Mutations in a minibinder against a Hyphomicrobiales TRAM domain-containing protein

Target, a TRAM domain-containing protein from Hyphomicrobiales (possibly a single domain of it): MTFNNSPMIGEVIRLTPNGAVIRPEGLATNRGNFAHNSCFLHGKAEVGAVVEFTPYRTPNRRHLALNVRVLTVEQVEARRCLG

Starting binder: SRSSSASFRKLKRMFSELKEAFAALKRAGSGAKNRKLEEAIGKLEEKLEKLDEDDAEGMQEIMIQIIDLLEEIAEAMEGDEDDDD

Predicted structure:
């Protein structure tokens, strides 16, 4: 499998024992992408944390977040200045 | 590389988590999907055994499959909460 989806920005909205639920930026829904603890490449999941992640939809219609990186305040500010 | 080796060890820990979750499902008395889940886990174990630590795409694919099965087990635990069995 070759997975080259563009990374997205999102916010951690809920923690679970096994991971975190991430709401993609720009979506006004309760739907979230689930990131297992093992999917965090950098940073620690906290509610309100802004993350970069690669979305993935499983065959069973689950929405996952892969390659999750928690962004620093500086990184968030830089992205918001550009856009 | 060391980054690839760390990723491989993470996958092995995740697979162990998957096996524990399946064992818990079996103890809860749900038999409806046990054969399918056991087959899927066995196939995934074979893939993990053949995985080259330098195959980043393969590692990601296996990681996704583990997570998908973990979520399926979690749903089965919640959806099969009938206690009359």
């Amino acid at each position: 499998m070759t997975f080259n989806n563009s990374p997205m920005i999102g916010e951690v909205i809920r923690l679970t024992p096994n991971g975190a639920v991430i709401r993609p930026e720009g979506l006004a829904t309760n739907r979230g992408n689930f990131a297992h603890n093992s999917c965090f490449l950098h940073g620690k999941a906290e509610v309100g944390a802004v993350v970069e992640f690669t979305p993935y939809r499983t065959p069973n219609r689950r929405h996952l977040a892969l390659n999750v990186r928690v962004l620093t305040v500086e990184q968030v500010e830089a992205r918001r200045c550009l856009g | 590389s060391r980054s690839s080796s760390a990723s491989f060890r993470k996958l092995k820990r995740m697979f162990s988590e998957l096996k524990e979750a399946f064992a818990a499902l079996k103890r809860a008395g749900s038999g409806a999907k046990n054969r399918k889940l056991e087959e899927a886990i066995g196939k995934l174990e074979e893939k993990l055994e053949k995985l080259d630590e330098d195959d980043a795409e393969g590692m990601q694919e296996i990681m996704i499959q583990i997570i998908d099965l973990l979520e399926e087990i979690a749903e089965a635990m919640e959806g099969d909460e009938d206690d009359d069995d």

All structures and binding effects described here are predictions from computer-generated interfaces, not measurements.

(1) If Q60E/E72V is engineered into the starting binder, the target is predicted to find it a looser partner. In helix 3 of the binder, Q60 originally rests against target F3, while E72 only grazes target N60 and R62. The candidate cannot be placed on the target with confidence, so its contacts offer no explanation and neither mutation can be singled out. The starting binder remains the best design so far.

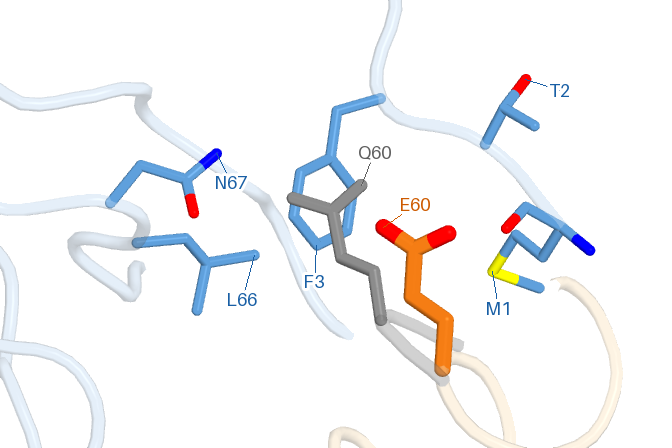
Q60E near target M1, F3 and L66, with the old side chain in gray, the new one in orange and target residues in blue. Throughout, dashed lines are the polar contacts of just the one model drawn; a bond that most other predictions lack is treated as absent in the text.

(2) Introduced into the binder, E61V/L70V gives a predicted affinity that is compromised. Both original residues lie in helix 3 at the margin of the interface, E61 brushing target M1 and L70 brushing target H36. Valine is β-branched and less comfortable in a helix than either, which may contribute, but the modelled binding mode is too uncertain to tell. The pair is dropped.

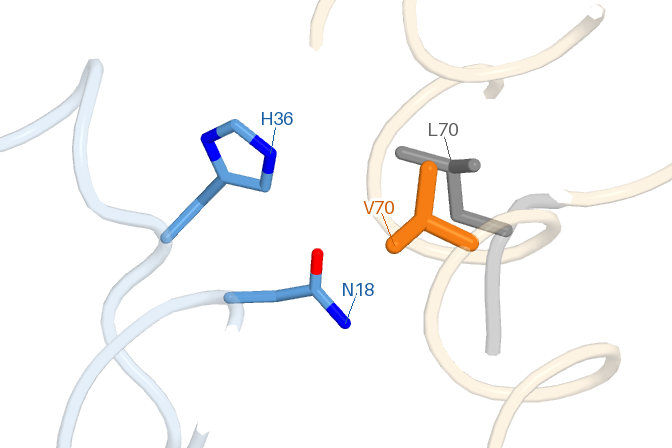
L70V beside target N18 and H36.

(3) For complex formation, the computed consequence of E49D is essentially no difference. Binder position 49, in helix 2, makes no consistent contact with the target as either glutamate or aspartate. The side chain shortens but keeps its charge, and the mutation is not retained.

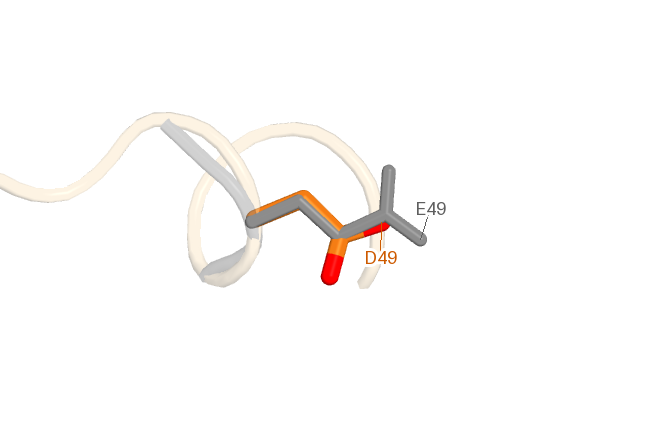
E49D, with the old binder overlaid on the new pose and no target residue near enough to draw.

(4) With I67M in the binder, the target is expected to find it a tighter partner. From helix 3, I67 lies against the target strand residues F34, H36 and L64. Methionine keeps these contacts and extends to target A35, C39 and L66. Its longer, unbranched side chain probably fills this largely hydrophobic site more completely. This candidate becomes the best design so far.

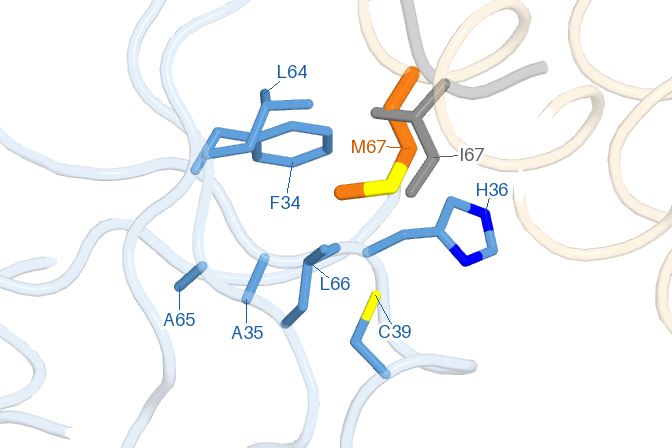
I67M among target F34, A35, H36, C39, L64 and L66.

(5) Added to the I67M binder, A74D gives a modelled affinity that is reduced. A74, in helix 3, has no regular partner, whereas the aspartate sits against target P17. Nearby, binder I64 gains packing with target L64, and binder D68 trades packing on target T58 for R62. In this pose the new carboxylate finds no salt bridge, which may explain the cost. The mutation is set aside.

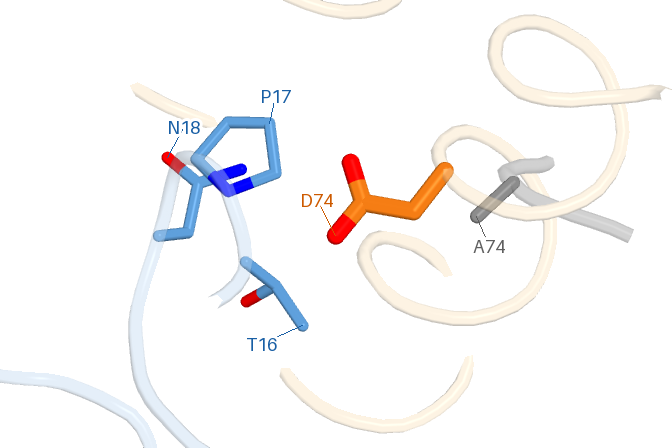
A74D next to target T16, P17 and N18.

(6) The predicted consequence of E71Y/E72W for complex formation is a large gain. In helix 3, Y71 keeps the glutamate's packing against target F34 and R62 and adds a hydrogen bond to the backbone of target G32. W72 lies against R62, as E72 did. Binder I64, D68 and L70 also gain packing with target L64, R62 and F34, respectively. Aromatic rings suit both phenylalanine and the flat guanidinium group of arginine, a plausible basis for the gain, although this candidate cannot divide the credit. The best design so far now carries I67M/E71Y/E72W.

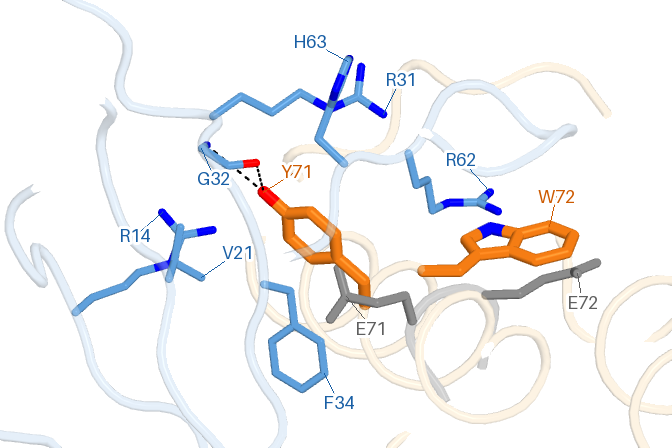
E71Y/E72W near target G32, F34 and R62.

(7) If E78A/D83A is built into this design, the target is predicted to find it much the same partner. Binder E78, in helix 3, packs and forms a salt bridge with target R14, which alanine scarcely reaches. In the binder's tail, D83 has no lasting contact, and A83 just skims target R31 and R62. The salt bridge to R14 thus appears dispensable here. Neither mutation is kept.

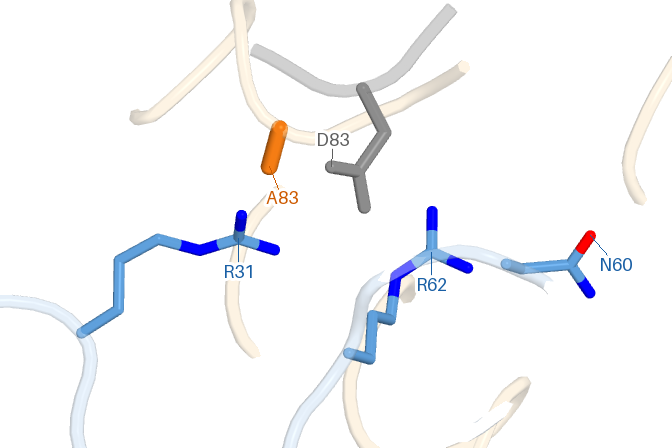
D83A with target R31, N60 and R62.

(8) Introduced now alongside Y71 and W72, A74D gives a computed affinity that is conserved. Binder A74 only brushes target T16, and this time the aspartate forms a salt bridge with target R14. However, binder Q60 and I64 lose their packing on target F3, and binder D68 its packing on R62. Having a charged partner may be why D74 is tolerated here, unlike in candidate 5. It is not carried forward.

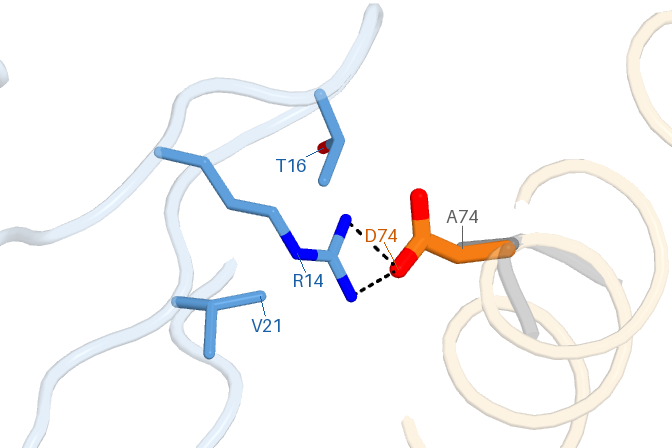
A74D near target R14, T16 and V21.

(9) For D85A, the expected effect on complex formation is negligible. The binder's last residue gives up a salt bridge with target R62, and binder D68 no longer packs against that arginine. An ion pair made from a presumably mobile, solvent-exposed tail seems to be worth little. The best design so far is unchanged.

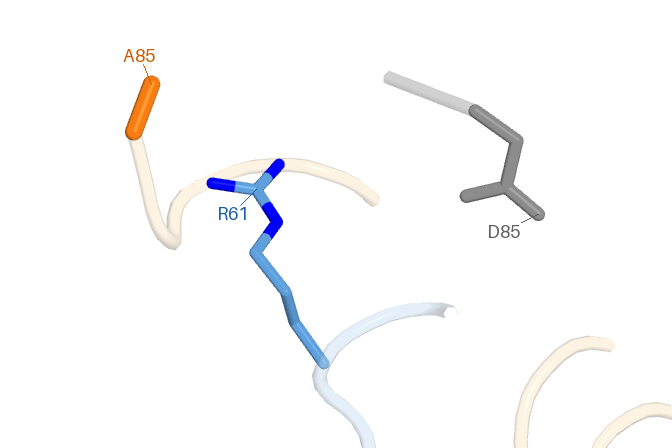
D85A near target R61, with the old binder overlaid on the new pose.

(10) With I64L in the binder, the target is predicted to find it an essentially unchanged partner. From helix 3, binder I64 contacts target F3, Y56, L64 and L66, of which leucine retains only Y56 and L66. This hydrophobic patch apparently accepts either branching pattern, provided the side chain stays nonpolar and of similar size. Isoleucine is kept.

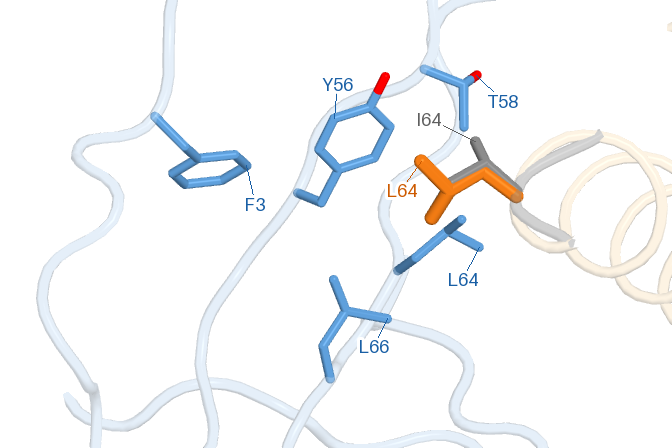
I64L facing target F3, Y56, L64 and L66.

(11) Introduced into the binder, M67F gives a predicted affinity that is about the same. Phenylalanine loses the methionine's contacts with target F34 and A35 but keeps H36, C39, L64 and L66. Both side chains reach C39 and L66, which the original isoleucine does not, suggesting that hydrophobic reach matters more here than sulfur or flexibility. Methionine stays.

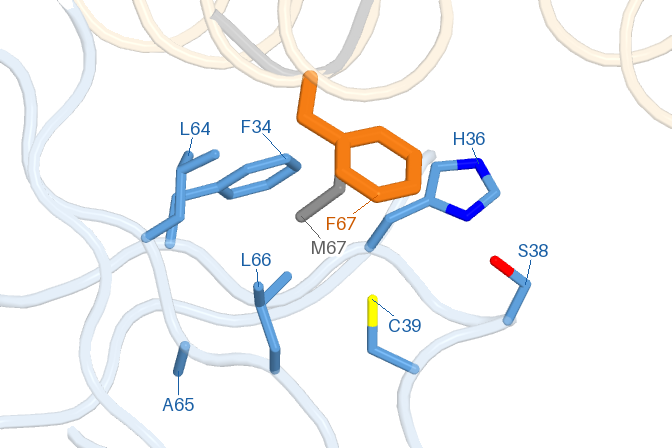
M67F among target F34, H36, C39, L64 and L66.

(12) The modelled consequence of A21L/A74D for complex formation is no clear difference. In binder helix 1, A21 hardly reaches target N18, whereas leucine leans on target P17. D74 pairs with target R14 and packs against T16. Meanwhile, binder E78 loses its own salt bridge with R14, binder E17 its hydrogen bond to N18, and binder D68 its packing on R62. The new contacts seem merely to replace old ones, and the pair is not adopted.

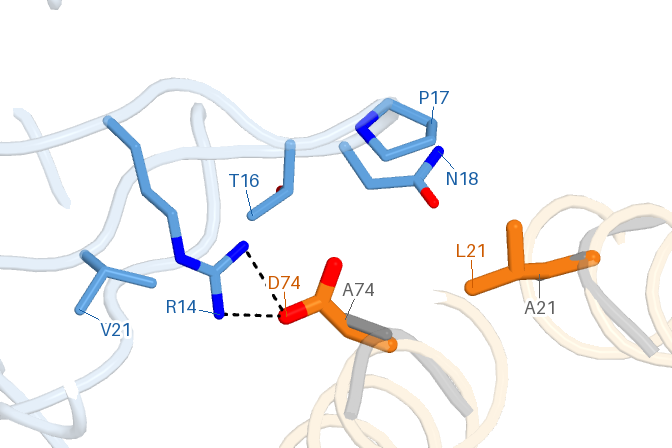
A21L/A74D with target R14, T16, P17 and N18.

(13) If E17P/D83L is engineered into the binder, the target is expected to find it a far looser partner. From helix 1, binder E17 hydrogen-bonds to target N18 and H36, while proline makes only a glancing contact with N18. Binder M67 also comes away from target F34, A35 and L66. Position 83 has no persistent contact before or after, so the likelier cause is proline, which removes the hydrogen bonds and may distort the helix. Both mutations are discarded.

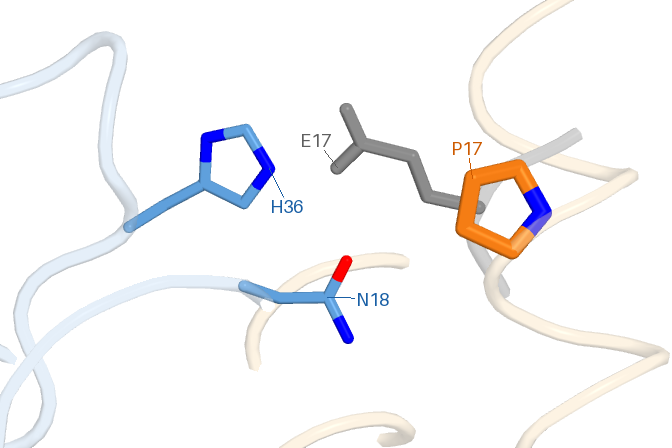
E17P opposite target N18 and H36.

(14) Introduced together, W72E/A74D gives a computed affinity that is lower. The restored binder E72 still lies against target R62 and forms a salt bridge with it, D74 engages target R14 and T16, and binder D68 loses its packing on R62. Since A74D alone is neutral in this background (candidate 8), the loss points to W72E. R62 seems better served by a broad indole ring than by another carboxylate. The best design so far stands.

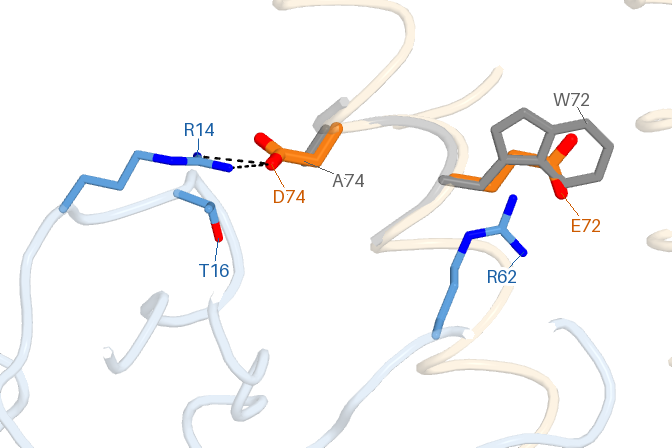
W72E/A74D with target R14, T16 and R62.

(15) For complex formation, the predicted consequence of M67A/D83E is a loss. At binder position 67, alanine touches only target F34 and L64, giving up A35, H36, C39 and L66. Binder I64 also loses contact with target L64 and L66. In the tail, previously unengaged at position 83, glutamate packs and forms a salt bridge with target R31. The underfilled hydrophobic site probably outweighs this peripheral ion pair, though the effects are not separated. The candidate is dropped.

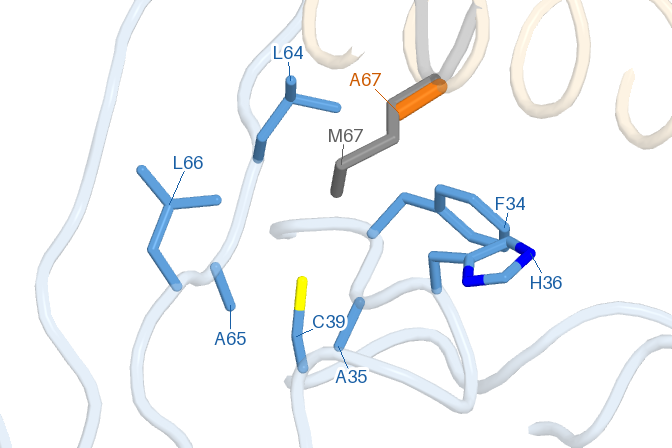
M67A among target F34, A35, H36, C39, L64 and L66.

(16) With A21L/E57Q in the binder, the target is predicted to find it a similar partner. Binder L21 again rests on target P17, where alanine only skimmed N18, and binder D68 loses its packing on R62. Position 57, in helix 3, has no stable target contact with or without its charge. As in candidate 12, reaching P17 brings no evident benefit, and neither mutation is retained.

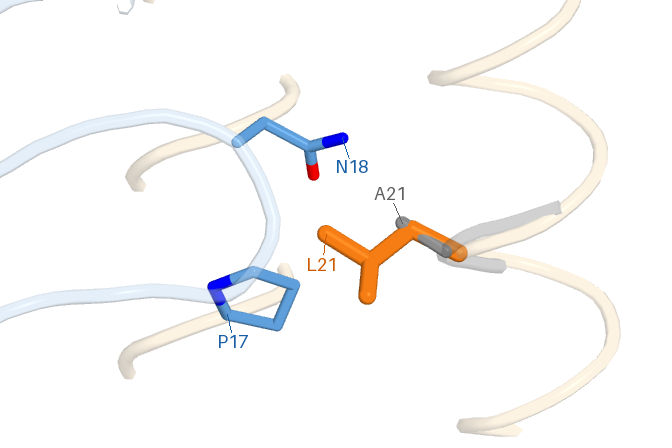
A21L beside target P17 and N18.

(17) Introduced into the binder, E17W/E78D gives a modelled affinity that is severely compromised. The mutations replace binder E17, which hydrogen-bonds to target N18 and H36, and shorten binder E78, which pairs with target R14. No reliable binding geometry emerges, so the new contacts are unknown. Because candidate 7 tolerates alanine at position 78, suspicion falls on the bulky tryptophan, which cannot accept hydrogen bonds as a carboxylate does. The pair is not carried forward.

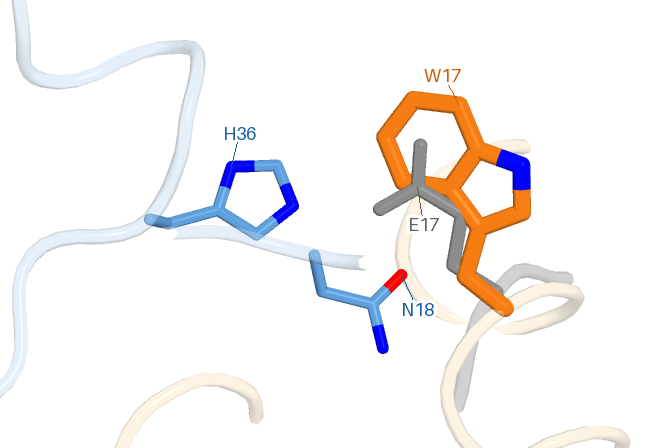
E17W near target N18 and H36.

(18) The computed consequence of D83V for complex formation is no appreciable difference. Neither aspartate nor valine at this position in the binder's tail holds a contact with the target. Tolerance of a nonpolar residue here supports the inference that E17P causes the loss in candidate 13. Aspartate is kept.

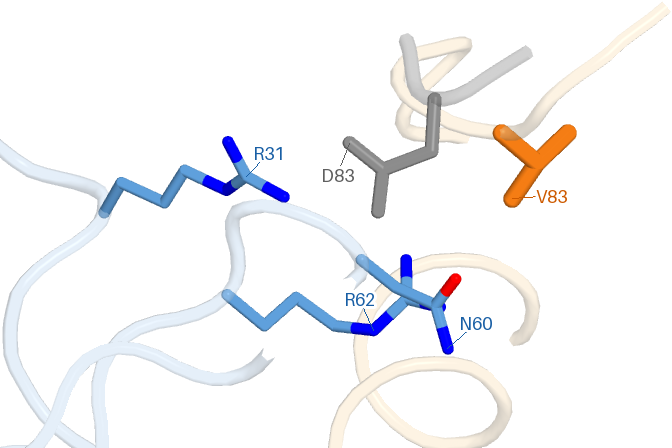
D83V with target R31, N60 and R62.

(19) If A21L/Y71A is engineered into the binder, the target is predicted to find it a looser partner. Binder L21 once more reaches target P17. A71 still touches target F34 but lacks the tyrosine's packing on R62 and its hydrogen bond to the G32 backbone. Binder I64 also loses target L66, and binder M67 loses F34 and A35. A21L appears in the neutral candidates 12 and 16, so removal of the tyrosine is the more probable cause. The pair is discarded.

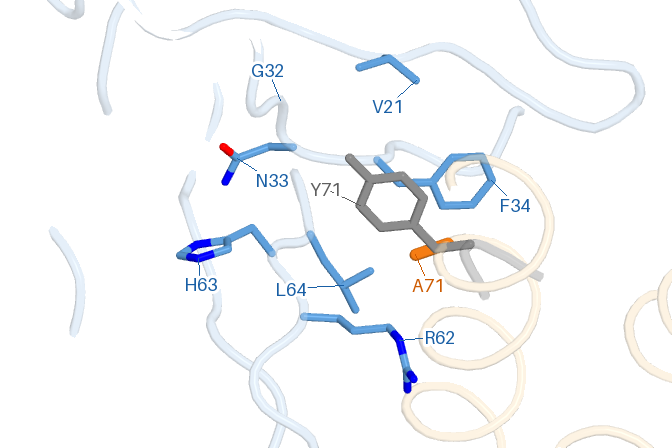
Y71A near target G32, F34 and R62.

The best design overall is candidate 6, carrying I67M/E71Y/E72W. Its interface is modelled with confidence, and it is predicted to bind far better than the starting binder.

Final binder: SRSSSASFRKLKRMFSELKEAFAALKRAGSGAKNRKLEEAIGKLEEKLEKLDEDDAEGMQEIMIQIMDLLYWIAEAMEGDEDDDD

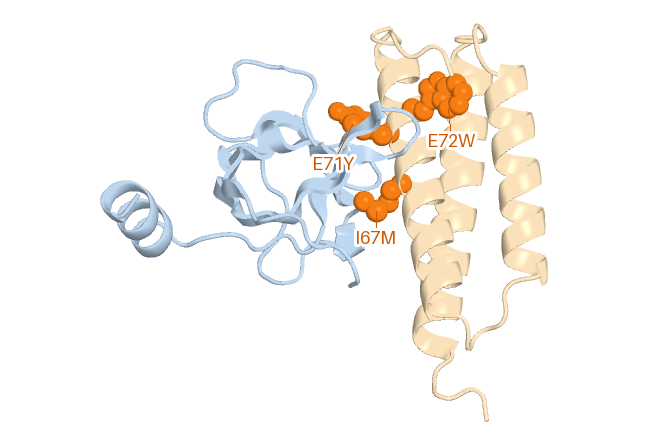
The final complex, with the target in pale blue, the binder in pale orange and the side chains changed by I67M/E71Y/E72W as orange spheres.

For this target, the predictions favor a helix that lays large hydrophobic side chains across the strand residues F34, H36, Y56, L64 and L66. Binder position 67 needs enough reach to meet target C39 and L66, as methionine and phenylalanine do, while position 64 accepts isoleucine or leucine. Further along, the predictions favor aromatic residues around target R62: tyrosine at binder position 71, which also contacts target F34 and hydrogen-bonds to G32, and tryptophan at 72.

Polar contacts flank this core. Glutamate is favored at binder position 17, facing target N18 and H36, although both of its replacements come with a second mutation. Binder D68 hydrogen-bonds to target T58 and N60 and pairs with R62, but it is never mutated, so its contribution is untested.

The predictions argue against proline or tryptophan at binder position 17, alanine at 67 or 71, glutamate at 72, and aspartate at 74 when it lacks a charged partner. Adding or removing salt bridges at the rim and tail, or reaching for target P17, offers no expected benefit. The favored binder fills the hydrophobic site, sets aromatic rings against target R62 and preserves the hydrogen bonds from helix 1.